# Mutating a nanobody against ribosomal protein bS6m

The target is the small ribosomal subunit protein bS6m from leotiomyceta.

Target sequence: MLYELIGVVRPGRPQEVKEIVLTAGQTILRGGGVIRDIANWGVFMLPRSATRSQMRYHEGHYFVLRYDSGVDAQRSLREALRLDPRVIRSSTVKLGDGKLESLSKLGKIRWATAGKDRELM

Starting nanobody, numbered sequentially rather than by an antibody scheme: QWQLVESGGGLVQAGGSLRLSCTASGFTSPLWAMGWYRQTAGNEREWVAWIFSDGNTNYADSVKGRFTISRDNAKNTVYLQMNSLKPEDTAVYYCAAVELRGGGLILKTYWGQGTPVTVSS

Predicted complex (target, then binder):
């Protein structure tokens, strides 16, 4: 199954995004999945403010992960992100019909920044 | 340009052993994980094993206890020691590497060309 995860991390701490991305990658690989692509979109305004761990956020650091996995690994990843207090929001959708043609139409994810984010190490 | 060069495949009798190697070159960023997948005609690639840059390993249940993955980080080489081989281990074995780019925010998977392994009864 091909999935797309959109994760929204609390802003201002780029190291936290790195840690979350690598942990997500490891969860996928340990479950026998394949990482297709991970993209850092940067910090954006949320469409609606969100509350996480008694803090209200108007912005979030978005990342997008495209991967193949079984249902168990996908569920494990969703649960891990749900429990992480640094993650404001996450959502996962199954991409297209899983055929190669629909995957190739997604193209390369470009890095997007909210102006002042720096590339991490 | 990057390369993943597999070797060590061949024909072996059931109960025998083979050692696969995969050497990575031409990558400008660290290889966060290296591993092996296998594929029979008409089927999707099946995960076999991963080794991460910290030395941690994971195996598919079907090979656990029979296969051992190891890595020489200085040579960017991963090995797969396959013992107690069975006819159902017959497949093309693909090396996979996950490059960590973009200061730790980009993970991208690269594939080798494959090395055929045939296990006869």
């Amino acid at each position: 199954m091909l999935y797309e995860l959109i994760g929204v991390v609390r802003p201002g701490r780029p190291q936290e995004v790195k840690e979350i991305v690598l942990t997500a990658g490891q969860t996928i690989l340990r479950g026998g999945g394949v990482i297709r692509d991970i993209a850092n979109w940067g910090v954006f305004m949320l469409p609606r403010s969100a509350t996480r761990s008694q803090m209200r956020y108007h912005e979030g650091h978005y990342f997008v992960l495209r991967y193949d996995s079984g249902v168990d690994a996908q569920r494990s990843l969703r649960e891990a992100l749900r429990l992480d207090p640094r993650v404001i929001r996450s959502s996962t959708v199954k991409l297209g019909d899983g055929k190669l043609e629909s995957l190739s139409k997604l193209g390369k994810i470009r890095w997007a920044t909210a102006g002042k984010d720096r590339e991490l190490m | 340009q990057w390369q993943l060069v597999e070797s060590g495949g061949g024909l072996v009798q059931a109960g025998g052993s083979l050692r696969l190697s995969c050497t990575a070159s031409g990558f400008t960023s660290p290889l966060w994980a290296m591993g092996w997948y296998r594929q029979t005609a008409g089927n999707e690639r099946e995960w076999v094993a991963w080794i991460f840059s910290d030395g941690n390993t994971n195996y598919a249940d079907s090979v656990k206890g029979r296969f051992t993955i190891s890595r020489d980080n200085a040579k960017n080489t991963v090995y797969l020691q396959m013992n107690s081989l069975k006819p159902e281990d017959t497949a093309v074995y693909y090396c996979a590497a996950v490059e960590l780019r973009g200061g730790g925010l980009i993970l991208k998977t690269y594939w080798g060309q494959g090395t055929p392994v045939t296990v006869s009864s």

Every structure and binding change here is computed by a model, not measured.

## Trial 1: W32Y and R101L

In the binder, W32 of CDR1 rests on target helix residues L22, G25, Q26 and L29, while R101 of CDR3 has no consistent partner. What do W32Y and R101L do together?

Predicted binding is far weaker, and the starting design remains the baseline. The model cannot place the variant reliably. Tyrosine may cover the helix less fully than tryptophan, though either mutation could be responsible.

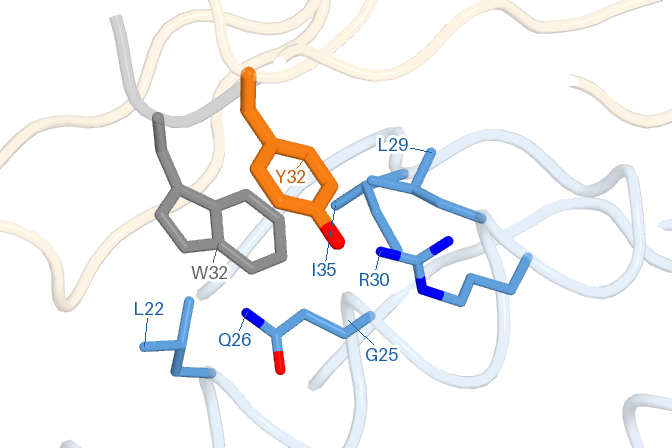
W32Y beside target L22, G25, Q26 and L29, with the old side chain gray, the new one orange and the target's residues blue. In every panel, a dashed line is a polar contact in that particular model; the text counts only contacts that most of the models share.

## Trial 2: G103N

CDR3 residue G103 only grazes the target's K18. Does adding a polar side chain through G103N matter?

Predicted binding is essentially unchanged, so the baseline keeps glycine. The asparagine finds no lasting partner on the target, which probably explains the indifference.

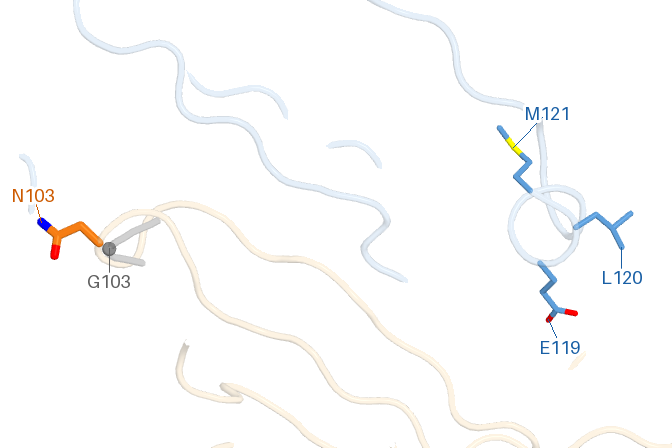
G103N near target E119, L120 and M121.

## Trial 3: G102P and L105I

Within CDR3, G102 makes no regular target contact, and L105 lies against target V17, K18 and N40. How does the pair G102P and L105I fare?

It far outperforms the starting design in silico and becomes the baseline. P102 meets target M121, while I105 merely brushes target D37, I38 and A39. Their neighbors gain more: binder G104 and I106 form backbone-to-backbone hydrogen bonds with target N40 and I38 respectively, and I106 settles against target V21.

Proline and beta-branched isoleucine both restrict the backbone, so they may shape the loop for pairing with the target's strand. Their separate contributions are unknown.

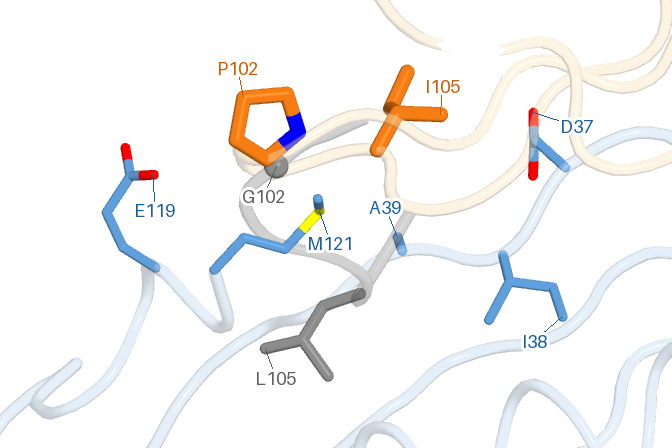
G102P and L105I near target D37, I38, A39 and M121, with the old binder overlaid on the new pose.

## Trial 4: R101N

Binder R101 now lightly touches the target's M121. What follows from R101N, which substitutes a shorter, neutral side chain?

The mutation is expected to reduce affinity sharply and is dropped. N101 has no stable contact, the backbone bonds of binder G104 and I106 disappear, and I106 leaves target V21. Arginine may support the loop's shape, although its own target contacts do not show how.

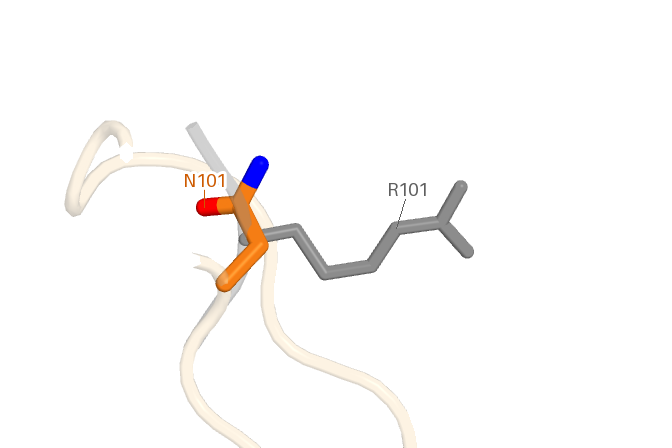
R101N, with no target residue close enough to draw.

## Trial 5: R101G and G104N

Binder R101 grazes target M121, and binder G104 pairs its backbone with target N40. What happens with R101G and G104N?

The variant falls far below the baseline in silico. G101 has no steady partner, N104 lies against target K18, and binder I105 moves onto target V17 and N40. Both G104's former backbone bond and I106's hold on target V21 and I38 are gone. The loop apparently rearranges, and either mutation could drive that.

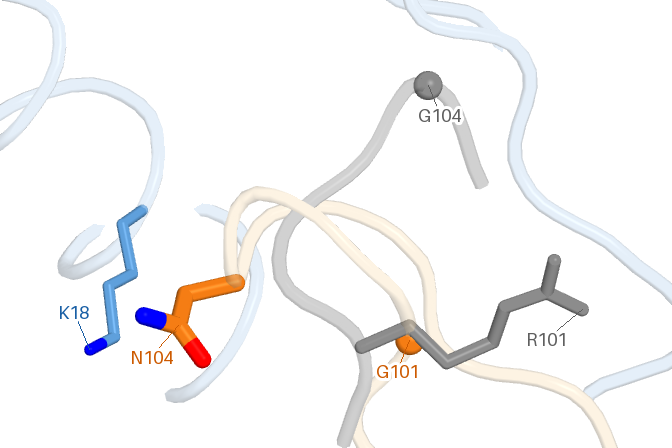
R101G and G104N with target K18, the old binder superimposed on the new pose.

## Trial 6: I105F and T109W

In CDR3, I105 skims target D37, I38 and A39, while T109 hydrogen-bonds to the backbone of target I35 and R36. How do the aromatic mutations I105F and T109W perform?

Predicted binding is much weaker, with no dependable pose, and neither is kept. Tryptophan lacks threonine's hydroxyl, and phenylalanine may redirect the loop, so both could disturb bonding along the target's strand.

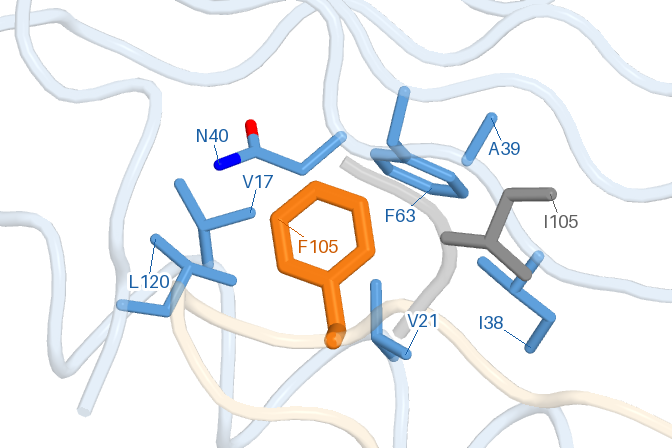
I105F overlaid on the earlier pose, near target V17, V21, I38, A39 and N40.

## Trial 7: I105Y

Binder I105 makes only glancing contact with target D37, I38 and A39. What does I105Y do alone?

It greatly underperforms the baseline in silico. The pose shifts and Y105 lies on target K18 and N40, much as the original leucine does. Binder G104 and I106 lose their backbone bonds, and I106 loses target V21. The ring's new packing seems a poor exchange for strand pairing.

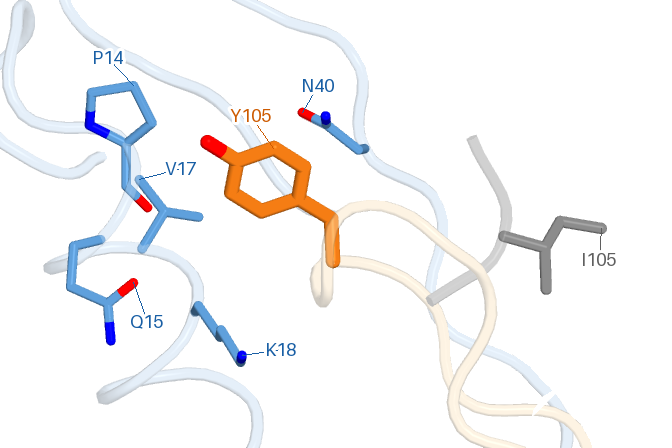
I105Y near target V17, K18 and N40, with the old binder overlaid on the new pose.

## Trial 8: W32N and I106P

Binder W32 covers target L22, G25, Q26 and L29. Binder I106 contacts target V21, I38, N40 and L120 and pairs with the I38 backbone. What is the effect of W32N with I106P?

The pair is expected to reduce affinity greatly and is discarded. No reliable pose emerges. Either mutation could explain this: asparagine gives up a broad hydrophobic face, and proline lacks the backbone NH used in strand pairing.

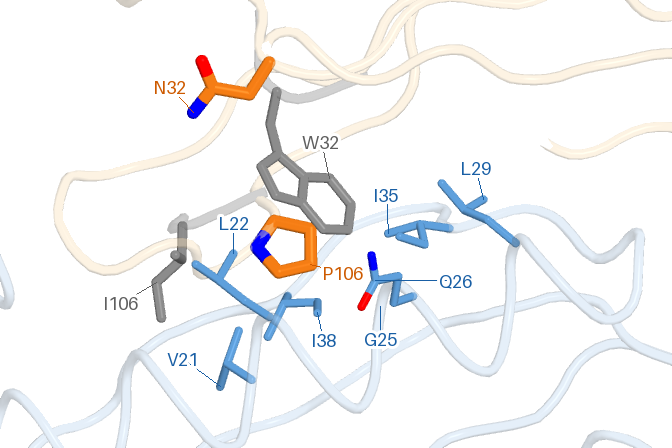
W32N and I106P placed on the earlier pose, near target V21, L22, Q26, L29 and I38.

## Trial 9: L100Y

In the baseline, CDR3 residue L100 leans on the target's M121. How does L100Y compare?

Predicted binding is stronger, and L100Y joins G102P and L105I in the baseline. Y100 rests against K18 and L22 of the target helix. Its ring plausibly suits both the leucine and the hydrocarbon stem of the lysine, while its hydroxyl tolerates water.

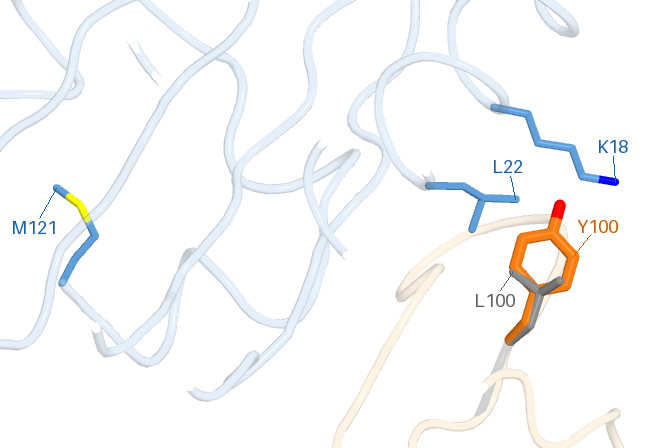
L100Y with target K18, L22 and M121.

## Trial 10: G104Q

Binder G104 bonds to target N40 through the backbone. Does giving it a side chain with G104Q change anything?

The variant underperforms in silico, so glycine stays. Q104 loses the bond and only brushes target N40 and R118. Glycine's flexibility may make the pairing geometry easier to reach.

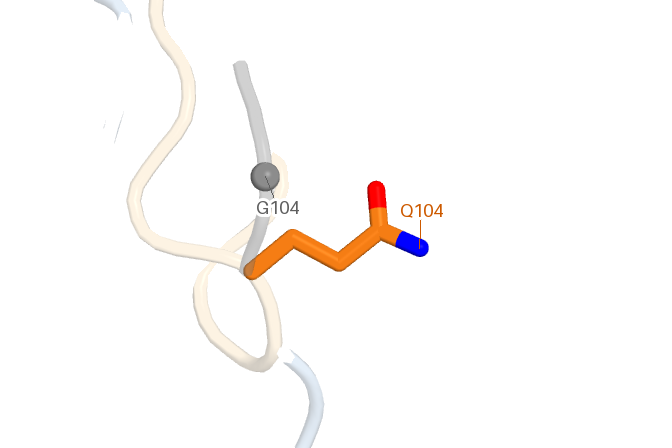
G104Q with the old binder overlaid on the new pose and no target residue near enough to draw.

## Trial 11: F52P

In CDR2, F52 sits against target Q26, L29 and R30. What does F52P bring?

Predicted binding is far weaker than the baseline's, and the model finds no convincing placement. The likely cost is the aromatic ring covering this end of the helix, though proline may also distort CDR2.

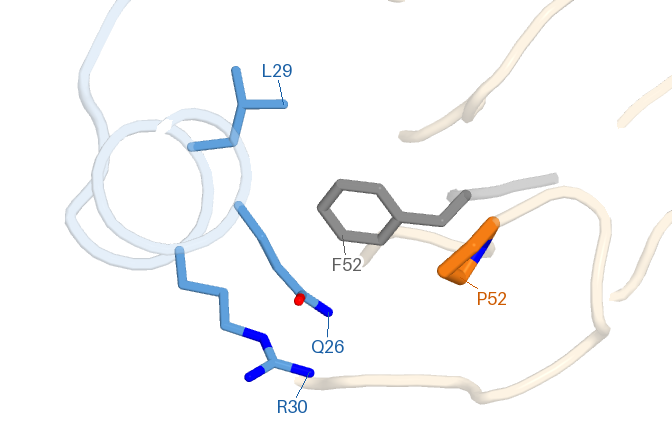
F52P beside target Q26, L29 and R30.

## Trial 12: N56S and I106T

CDR2 residue N56 just reaches target R30. Binder I106 lies on target V21 and N40 and pairs with the I38 backbone. How do N56S and I106T fare together?

They are expected to reduce affinity and are not retained. In a shifted pose, S56 hydrogen-bonds to target R30, but T106 hardly contacts target I38. Binder I105 moves onto target V17 and V21, and G104 exchanges its backbone pairing with target N40 for a different hydrogen bond to that residue. Losing isoleucine's hydrophobic anchoring may outweigh these gains, though neither mutation is tested alone.

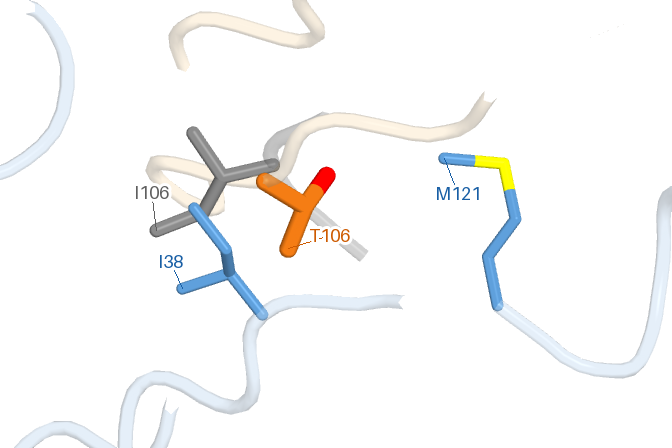
I106T near target I38 and M121, with the old binder superimposed on the new pose.

## Trial 13: G104Y and T109W

Binder G104 and T109 hydrogen-bond to the target backbone at N40 and I35 respectively. What comes of G104Y with T109W?

In silico, the pair underperforms the baseline by a wide margin. Y104 keeps its backbone bond and adds contact with target R118. W109 presses on target L29, V34 and I35 but loses the hydrogen bond. T109W is the likelier culprit, since it also appears in trial 6, but it is never isolated.

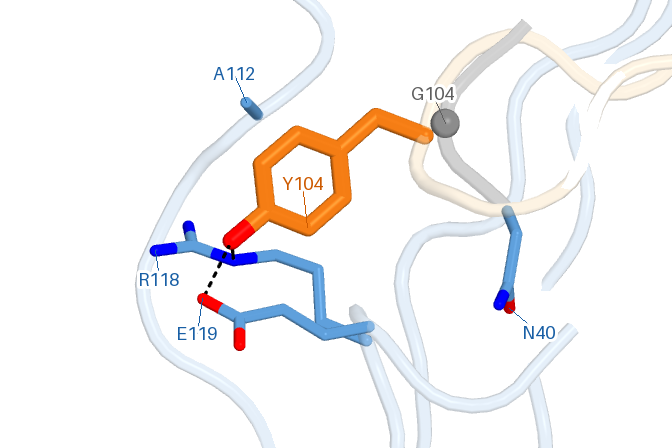
G104Y near target N40, A112, R118 and E119.

## Trial 14: N58D and V98N

CDR2 residue N58 rests on target R30, and CDR3 residue V98 grazes target L29. How does the model respond to N58D and V98N?

Predicted binding is much weaker, no trustworthy pose appears, and the baseline stands. Aspartate could in principle attract the arginine, but a polar residue at binder position 98 may disrupt the hydrophobic surroundings of target L29. Without a pose, the cause stays uncertain.

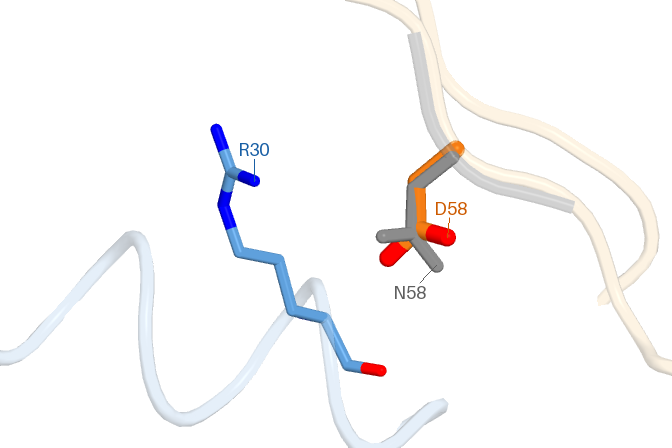
N58D laid over the earlier pose, beside target R30.

## Trial 15: Y100R and L107N

In CDR3, Y100 contacts target K18 and L22, while L107 nestles among target L22, I35 and I38 and pairs with the I38 backbone. What do Y100R and L107N do?

They are expected to reduce affinity severely and are rejected. The pose moves, R100 keeps only target L22, and N107 scarcely reaches target I35 and I38. Binder G104 and I106 lose their backbone pairing, and I106 leaves target N40. New hydrogen bonds from binder W50 to target L29 and binder G103 to target K18 do not compensate, nor does T109's contact with target V34.

Asparagine probably suits the hydrophobic patch poorly, and arginine may be repelled by the target's K18.

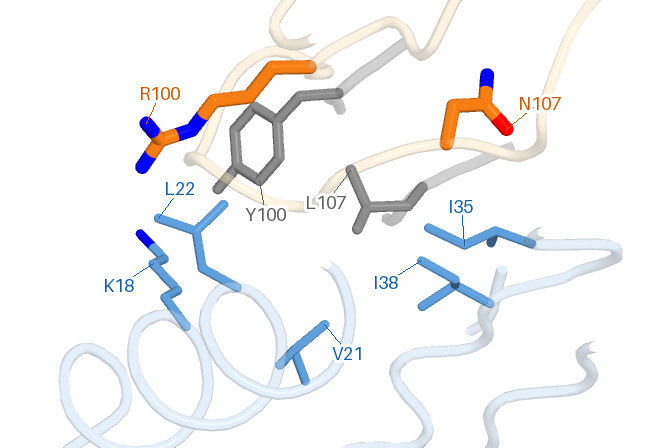
Y100R and L107N with target K18, V21, L22, I35 and I38.

## What this target wants from a binder

The best design carries G102P, L105I and L100Y. Its interface is confidently modelled, and its predicted binding is far stronger than the starting design's.

Final sequence: QWQLVESGGGLVQAGGSLRLSCTASGFTSPLWAMGWYRQTAGNEREWVAWIFSDGNTNYADSVKGRFTISRDNAKNTVYLQMNSLKPEDTAVYYCAAVEYRPGGIILKTYWGQGTPVTVSS

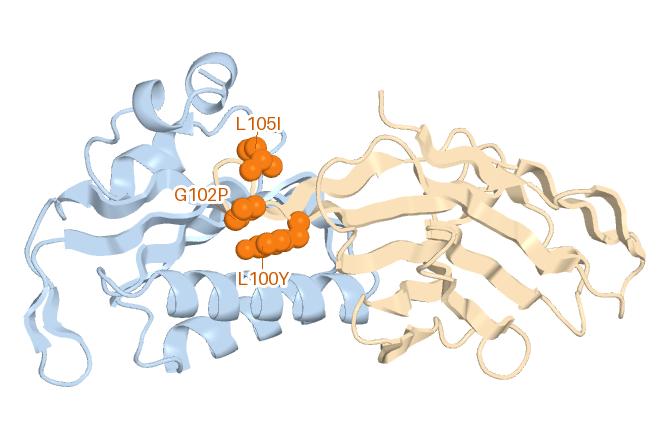
The final complex, with the target pale blue, the binder pale orange and the mutated side chains as orange spheres.

Along the target helix from K18 to R30, the predictions favor aromatic side chains: binder W32, W50, F52 and Y100, with N58 alongside target R30. Framework residues Y37, W47 and W111 meet target G32 to V34, though they, like W50, are untested.

Along the target strand, the predictions favor backbone pairing from binder G104, I106 and L107 to target N40 and I38, plus a small hydrogen-bonding residue, T109, at target I35. Aliphatic side chains at binder positions 106 and 107 bridge strand and helix. This arrangement appears to benefit from R101, the P102 and I105 pair, and glycine at 104, so even residues with little direct contact can matter.

The predictions argue against proline at binder position 52, asparagine at 101, glutamine at 104 and tyrosine at 105. Less certainly, because the mutations come in pairs, they disfavor shrinking W32, polar residues at 106 or 107, proline at 106 and bulk at 109. Above all, they favor keeping the strand pairing over gaining new contacts at its expense.